Fitting a helical minibinder to the N-terminal domain of SAS-6

The chemical problem at this site is its mixed surface. On the N-terminal domain of spindle assembly abnormal protein 6 (SAS-6), strands, loops and a short stretch of helix place nonpolar side chains among charged groups and exposed backbone. A binder has to cover the greasy parts without stripping water from polar groups and leaving them unpartnered.

The target sequence is: MFNNGINGNTDELLDPSLNEGHRIVYDREIPLELRVMGSSCPPPPPPPVDVGTLEAIRCKVMILGENENSFKHCRVELTSENDIFFHYTHSLDEMQFREVQEEQKLMIEFSEYVNVFIKMCNSCIAEPHAFLGVLVMTRDGTARLDFVQNMEYKFIELLSAEFIASPEEIIKQQITYR

The starting design, a helical minibinder of 76 residues, is: SRKRRIIEEYIKAATWEELERIVERYPIPITYEDLYEVFLEEHGGNEEAARYIARNLLLIINYAARQVEKKRRRRN

All structures and outcomes here are computed predictions, with no measured affinities behind them. Each step mutates the current lead, which is initially the starting design, and is judged against it.

1. The first mutation is alanine 13 to leucine, in the loop after the binder's first helix. Ala13 makes a backbone hydrogen bond to the target's His129. The calculation strongly disfavors the change, and the lead stays as it is. The variant has no reliable binding pose, so there are no new contacts to inspect. Leucine could make the same backbone bond in principle, which suggests that its bulk disturbs the loop or the helices around it.

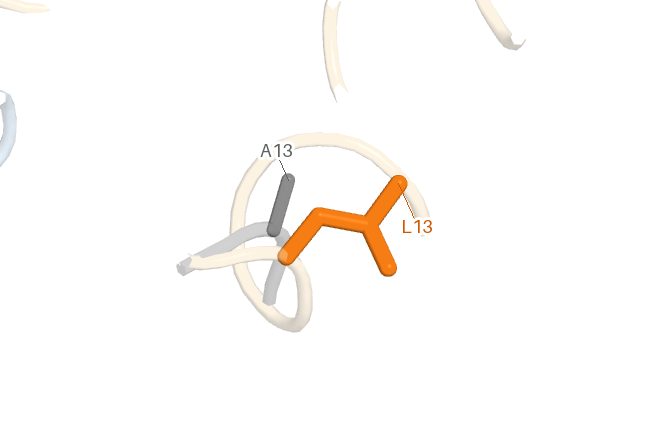
Alanine 13 to leucine, with no target residue near enough to draw; in the close-ups, old side chains are gray, new ones orange and target residues blue. Only one of the repeated predictions is pictured each time, with dashes for its possible hydrogen bonds; some don't hold up in repeat predictions, and the text doesn't count them.

2. Leucine 57 to proline falls in the binder's fourth helix, where Leu57 only grazes the target's His129. This is expected to hurt badly and is dropped. The model cannot place the variant on the target with confidence. So slight a contact hardly accounts for that, and the likelier cause is the fold. Proline lacks the amide hydrogen a helix needs, and this helix carries most of the binder's interface residues.

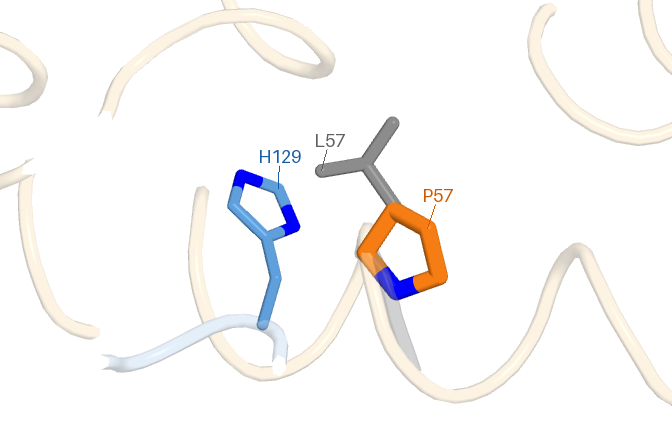
Leucine 57 to proline, with the designs superposed beside the target's His129.

3. Next is threonine 15 to serine, in the loop just before the binder's second helix. Thr15 brushes the target's Ala126 and Pro128. The calculation is essentially indifferent, and the lead keeps threonine. Serine makes the same glancing contacts. It retains the hydroxyl and gives up only a methyl group, which apparently does little at this edge of the interface.

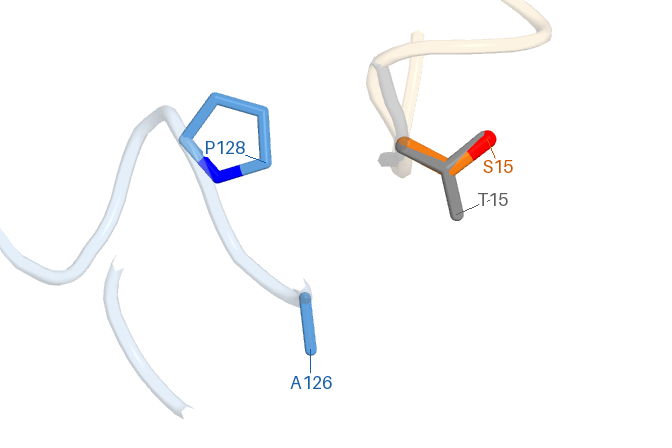
Threonine 15 to serine, near the target's Ala126 and Pro128.

4. Arginine 55 to leucine changes a charged position on the fourth helix. Arg55 forms a salt bridge with the target's Glu33 and packs against Val51, while lying close to the like charge of the target's Arg35. The mutation is heavily disfavored by the calculation and is not kept. No dependable pose emerges. Leucine would relieve any repulsion from Arg35 and might still pack against Val51, but it offers Glu33 nothing, so the salt bridge seems to be worth more than the repulsion costs.

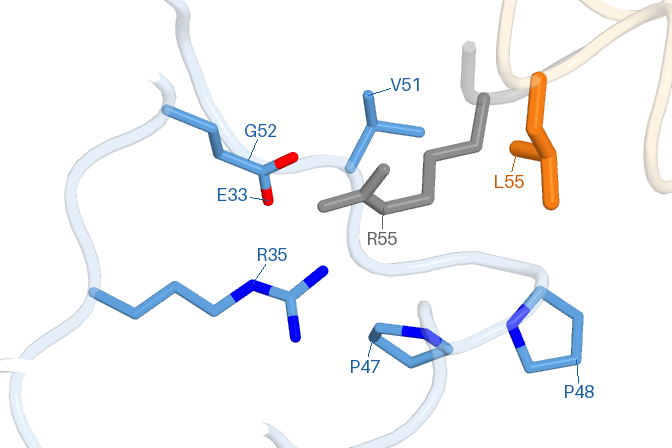
Arginine 55 to leucine, with the target's Glu33, Arg35 and Val51 among the residues drawn.

5. This step combines arginine 55 to methionine with isoleucine 60 to methionine, both on the fourth helix. Arg55 pairs with the target's Glu33 as before, and Ile60 rests against Pro128 and His129. Together the mutations are expected to hurt a great deal, and neither goes forward. The binder's placement is again uncertain. Methionine has much of arginine's length but no charge, so the result agrees with step 4, although the damage cannot be divided between the two positions.

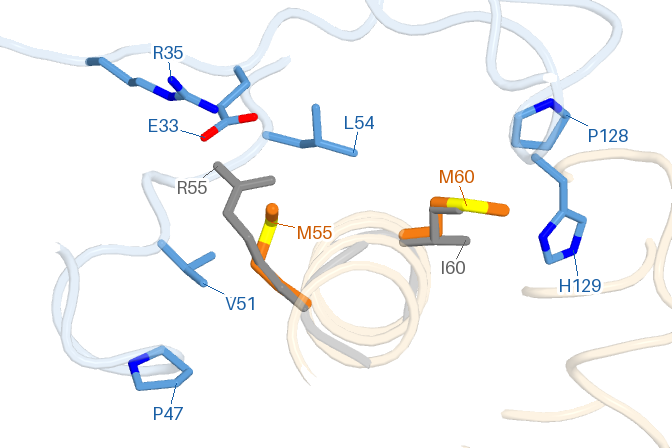
Arginine 55 to methionine and isoleucine 60 to methionine, superposed near the target's Glu33, Arg35, Pro128 and His129.

6. Tyrosine 52 to histidine puts a smaller ring near the start of the fourth helix, where Tyr52 packs against the target's Phe155. The calculation favors this, and the variant becomes the current lead. His52 lies along the target's Glu152, Tyr153, Lys154 and Phe155, and hydrogen bonds to Asn150 and the backbone of Met151. One turn along the helix, the binder's Asn56 now meets Phe155 too. The smaller ring probably settles into this loop and strand more closely than tyrosine can, though shape and hydrogen bonding have changed together.

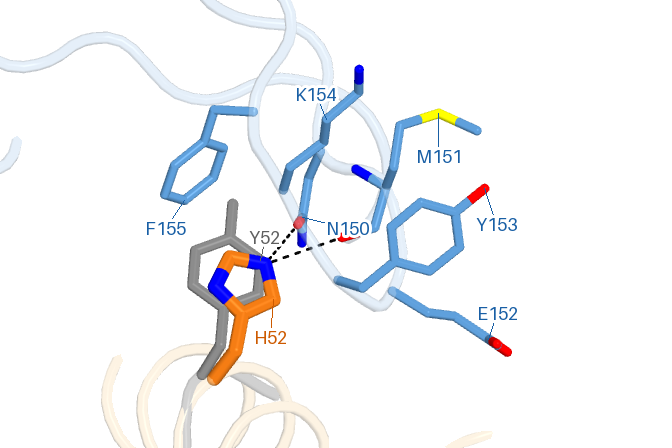
Tyrosine 52 to histidine, beside the target's segment from Asn150 to Phe155.

7. Arginine 55 to glutamate reverses a charge. In the current lead, Arg55 bridges to the target's Glu33, sits near Arg35 and hydrogen bonds to the backbone of Asp50. The reversal is expected to hurt, so arginine stays. Glu55 makes only a faint contact with the target's Val51, and the binder's Asn56 comes away from Phe155. An acid might have paired with Arg35, but no such bridge appears. The likely cost is the loss of arginine's polar bonds, perhaps compounded by repulsion from Glu33.

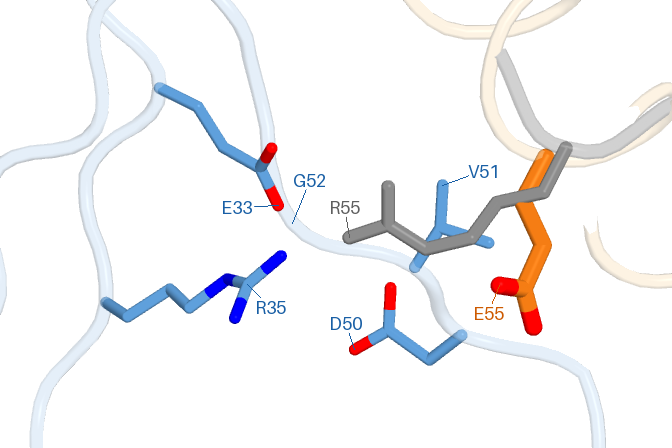
Arginine 55 to glutamate, near the target's Glu33, Arg35, Asp50 and Val51.

8. Tryptophan 16 to leucine is a mutation on the binder's second helix. Trp16 packs against the target's Pro31, Leu54, Ile125 and Pro128, and hydrogen bonds to the backbone of Cys124 and Ile125. The calculation disfavors leucine, and the lead is unchanged. Leu16 just reaches Ile125 and Pro128, and the binder's Leu19 loses its own contact with Pro128. Being nonpolar is apparently not enough here. The broad indole spans from the target's strands to its helix and supplies an NH for the backbone carbonyls, and leucine can do neither.

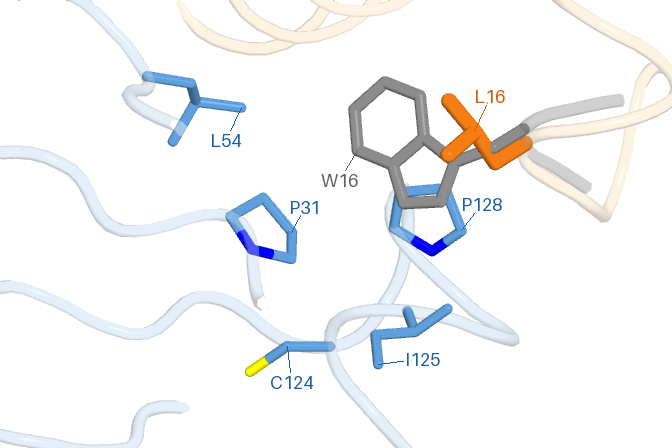
Tryptophan 16 to leucine, among the target's Pro31, Leu54, Cys124, Ile125 and Pro128.

9. With arginine 55 to tyrosine, a polar ring replaces the side chain that bonds to the target's Glu33 and the backbone of Asp50. This is disfavored by the calculation and set aside. Tyr55 packs against Glu33 and hydrogen bonds to it, but the salt bridge and the bond to Asp50 are gone. A neutral donor seems to be an incomplete substitute for a cation. Every replacement tried at this position removes the positive charge, which is the simplest common explanation for their losses.

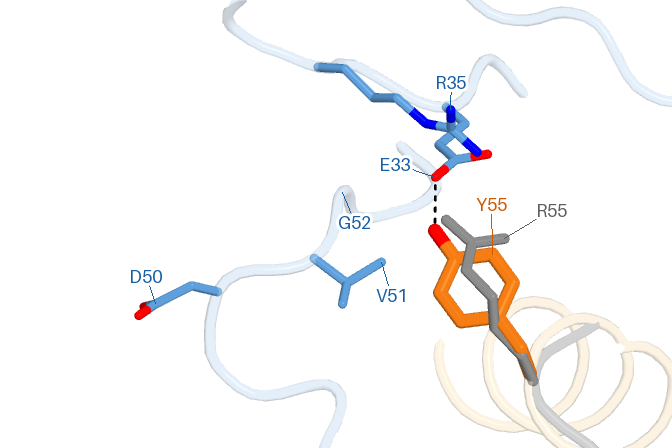
Arginine 55 to tyrosine, with the target's Glu33, Arg35 and Asp50 nearby.

10. Lysine 70 to phenylalanine lies toward the far end of the fourth helix. In the current lead, Lys70 forms salt bridges with the target's Glu29 and Glu81. The swap is expected to hurt severely, and lysine is retained. The calculation finds no convincing way to dock the variant. A phenyl ring cannot pair with either carboxylate and would tend to shield them from water, so this acidic patch probably needs a positive partner.

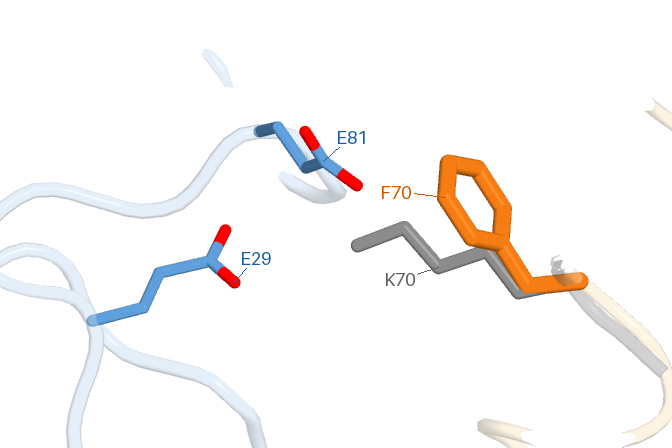
Lysine 70 to phenylalanine, superposed beside the target's Glu29 and Glu81.

11. Leucine 59 to tyrosine enlarges a side chain in the middle of the fourth helix. Leu59 sits against the target's Gly52, Thr53 and Leu54. The calculation comes down heavily against the mutation, which is discarded. With no trustworthy pose, the reason can only be inferred. Leucine lies close to the target's backbone here, and a long, rigid ring may hold the helix off the surface.

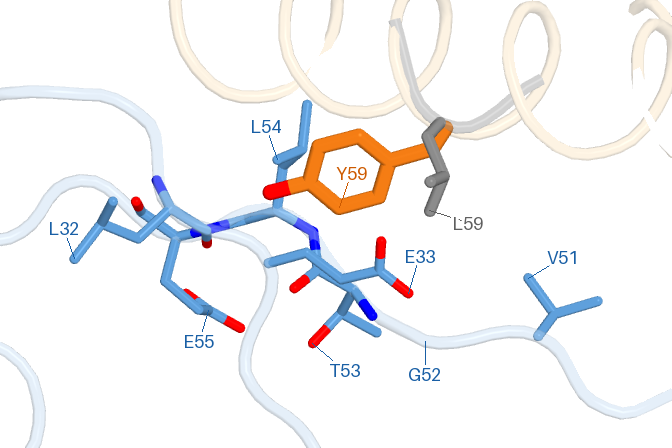
Leucine 59 to tyrosine, superposed near the target's Gly52, Thr53 and Leu54.

12. Histidine 52 to phenylalanine changes the ring that packs along the target's Glu152 to Phe155 and hydrogen bonds to Asn150 and the backbone of Met151. This is expected to help, and the variant takes over as the current lead. Phe52 keeps the packing and gives up the hydrogen bonds, so those bonds appear dispensable. Tyrosine, histidine and phenylalanine together suggest that the site suits a flat ring with no projecting hydroxyl. Phenylalanine may be the most favored because it costs the least to take out of water.

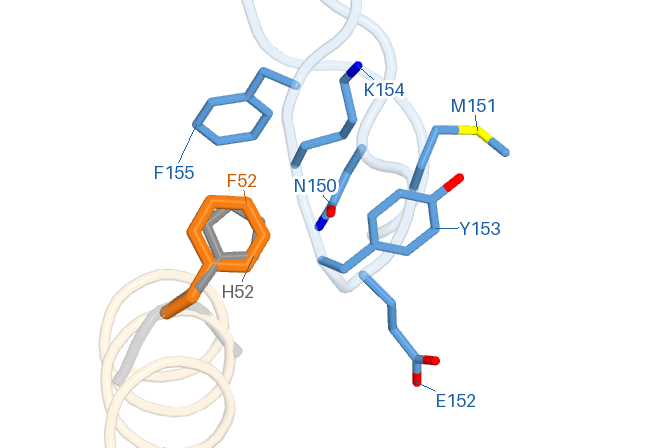
Histidine 52 to phenylalanine, alongside the target's Asn150 to Phe155.

13. Asparagine 56 to leucine comes with leucine 58 to glutamine, both on the fourth helix. Asn56 packs against the target's Phe155, while Leu58 only skims Val51. The pair is strongly disfavored by the calculation, and both are left behind. Leu56 makes marginal contacts with the target's His129, Asn150 and Phe155, and Gln58 has no consistent partner. Elsewhere, the binder's His43 and Ile53 gain contact with Tyr153 and its Arg66 bridges to Glu55, while Phe52 loses Glu152. These shifts do not explain so large a loss. Leucine may fit poorly at 56, or Leu58 may support the binder's own fold, and this step cannot distinguish the two.

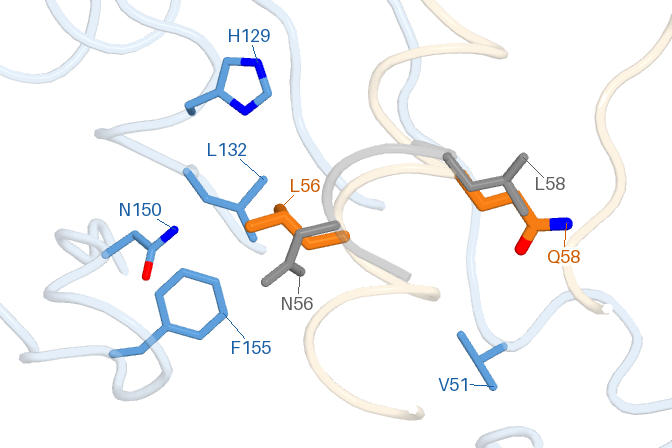
Asparagine 56 to leucine and leucine 58 to glutamine, with the target's Val51, His129, Asn150 and Phe155.

14. Asparagine 56 to aspartate keeps the shape of the side chain that rests on the target's Phe155 but gives it a negative charge. It is expected to hurt considerably, and the lead keeps asparagine. The modelled complex is too uncertain to read. Since the size is nearly unchanged, a reasonable inference is that a carboxylate is costly to bury against an aromatic ring, where a neutral amide is tolerated.

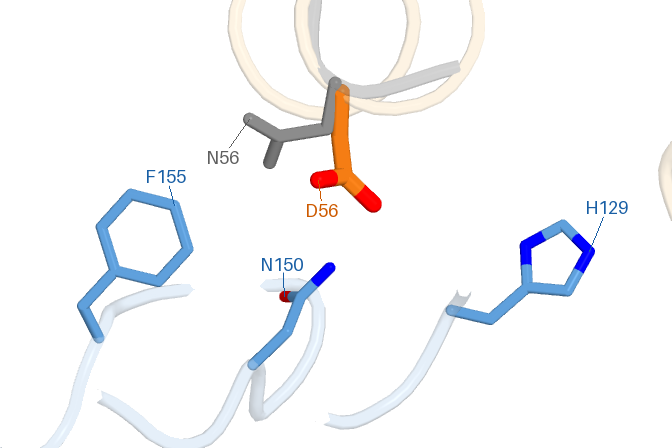
Asparagine 56 to aspartate, superposed near the target's His129, Asn150 and Phe155.

15. Leucine 59 to valine shortens the side chain lying against the target's Gly52, Thr53 and Leu54. The calculation disfavors it, and leucine remains. The binder adopts a different pose, with Val59 against the target's Phe85 and Phe86. Valine may be too short to hold the original contact, and its branching next to the backbone is less suited to a helix. Taken with step 11, this suggests a narrow tolerance for size and shape at position 59.

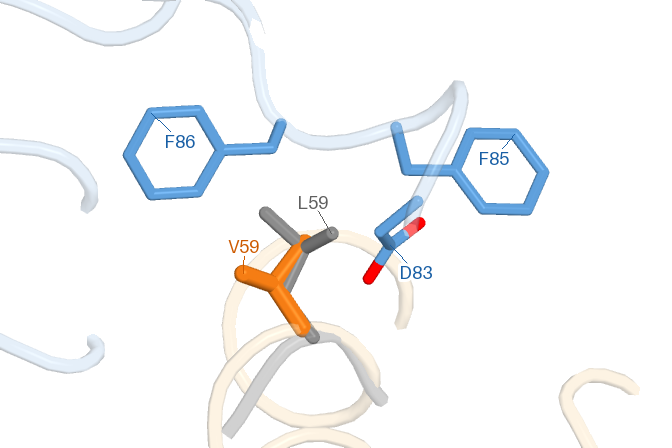
Leucine 59 to valine, with the designs superposed beside the target's Asp83, Phe85 and Phe86.

16. This step pairs isoleucine 53 to asparagine with arginine 66 to lysine, both on the fourth helix. Ile53 packs against the target's Glu152, and Arg66 hydrogen bonds to the backbone of Leu54. The combination is favored by the calculation, and both mutations enter the current lead. Asn53 hydrogen bonds to the backbone of Glu152, while Lys66 keeps the bond to Leu54 and adds a salt bridge with the target's Glu55. In exchange, the binder's Arg55 loses its bond to Asp50, and Leu59 leaves Gly52. Each new side chain plausibly matches its polar surroundings better, but neither is tested alone, so the credit belongs to the pair.

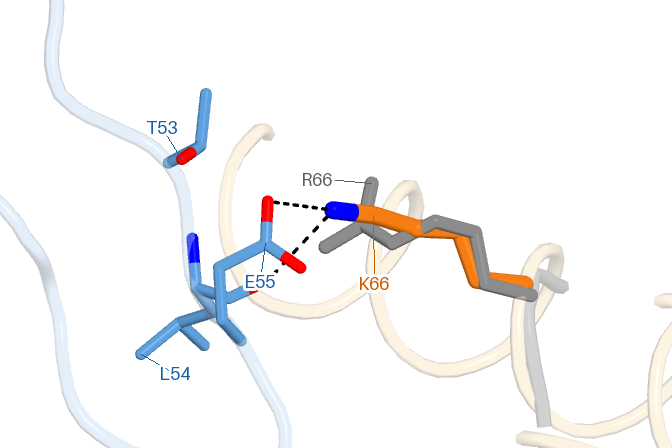
Arginine 66 to lysine, beside the target's Thr53, Leu54 and Glu55.

17. Asparagine 56 to tyrosine puts a much larger side chain where the amide touches the target's Phe155. It is expected neither to help nor to hurt appreciably, so asparagine is kept. Tyr56 packs against the target's Pro128, His129, Leu132, Asn150 and Phe155, and hydrogen bonds to the backbone of Pro128 and Phe131. The richer contacts do not explain the flat result, although the cost of desolvating polar groups may offset them. There is evidently room in the model for a large residue, so bulk alone is unlikely to account for step 13.

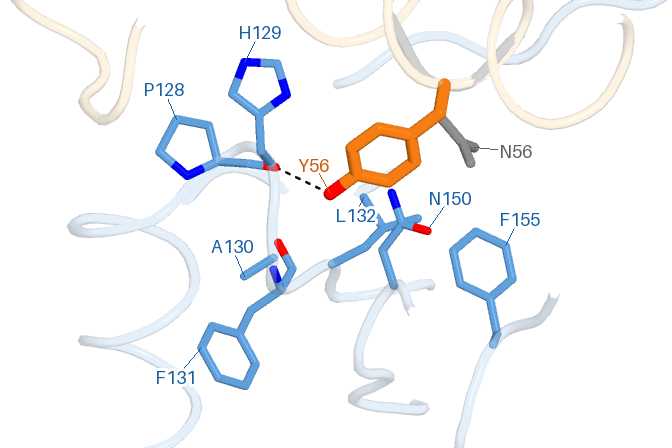
Asparagine 56 to tyrosine, among the target's Pro128, His129, Phe131, Leu132, Asn150 and Phe155.

18. Isoleucine 60 to leucine moves the branch in a fourth-helix side chain that packs against the target's Pro128 and His129. The calculation shows no real preference, and the lead keeps isoleucine. Leu60 covers the same residues, suggesting that nonpolar bulk of this size matters more than its exact shape.

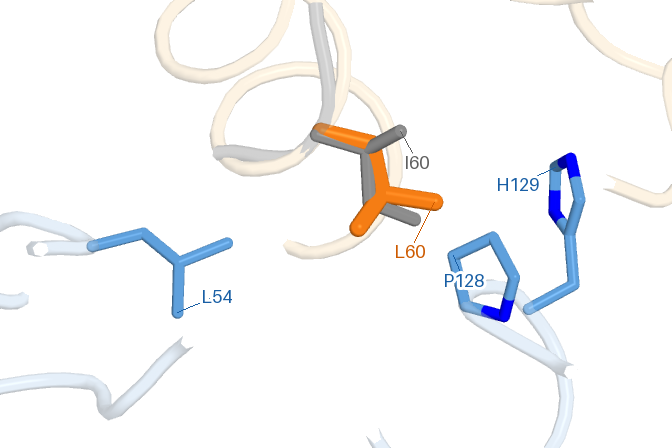
Isoleucine 60 to leucine, near the target's Leu54, Pro128 and His129.

The best design overall is the lead from step 16: SRKRRIIEEYIKAATWEELERIVERYPIPITYEDLYEVFLEEHGGNEEAARFNARNLLLIINYAAKQVEKKRRRRN

It differs from the start by tyrosine 52 to phenylalanine (by way of histidine), isoleucine 53 to asparagine and arginine 66 to lysine. The calculation strongly favors it over the starting design and models its interface with confidence.

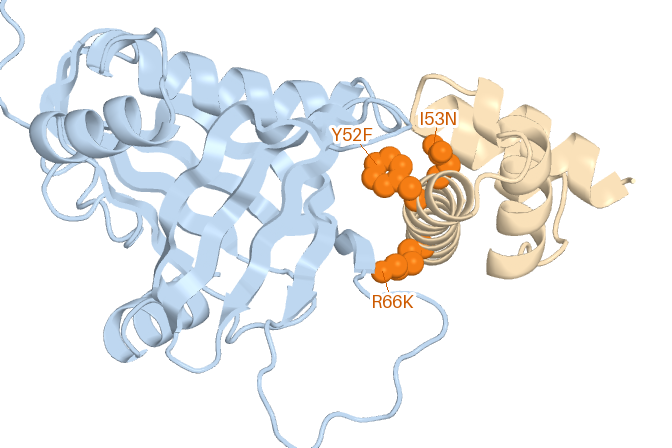
The whole final complex, with the target pale blue, the binder pale orange and the side chains that differ from the start as orange spheres.

For this target, the predictions favor a binder with closely fitted nonpolar side chains flanked by positive charges. Binder position 16 prefers tryptophan, spanning the target's Pro31, Leu54, Ile125 and Pro128. Position 52 prefers phenylalanine along Glu152 to Phe155. Position 59 does best with leucine against Thr53 and Leu54, while position 60 accepts isoleucine or leucine over Pro128 and His129. The binder's Tyr63 also packs against Pro31 and Leu54 to Ala56, though it is never varied.

Among the polar positions, the predictions favor arginine at 55 for the target's Glu33 and lysine at 70 for Glu29 and Glu81, where the binder's untested Arg74 also reaches Glu81. Asn53 and Lys66 are favored as a pair, engaging the target's Glu152 backbone and Glu55, respectively. Position 56 tolerates a neutral side chain that can hydrogen bond, either asparagine or tyrosine. The changes expected to hurt are removing the positive charge at 55 or 70, placing an acid at 56, shrinking Trp16, enlarging or shortening Leu59, putting leucine in place of Ala13, and breaking the fourth helix with proline.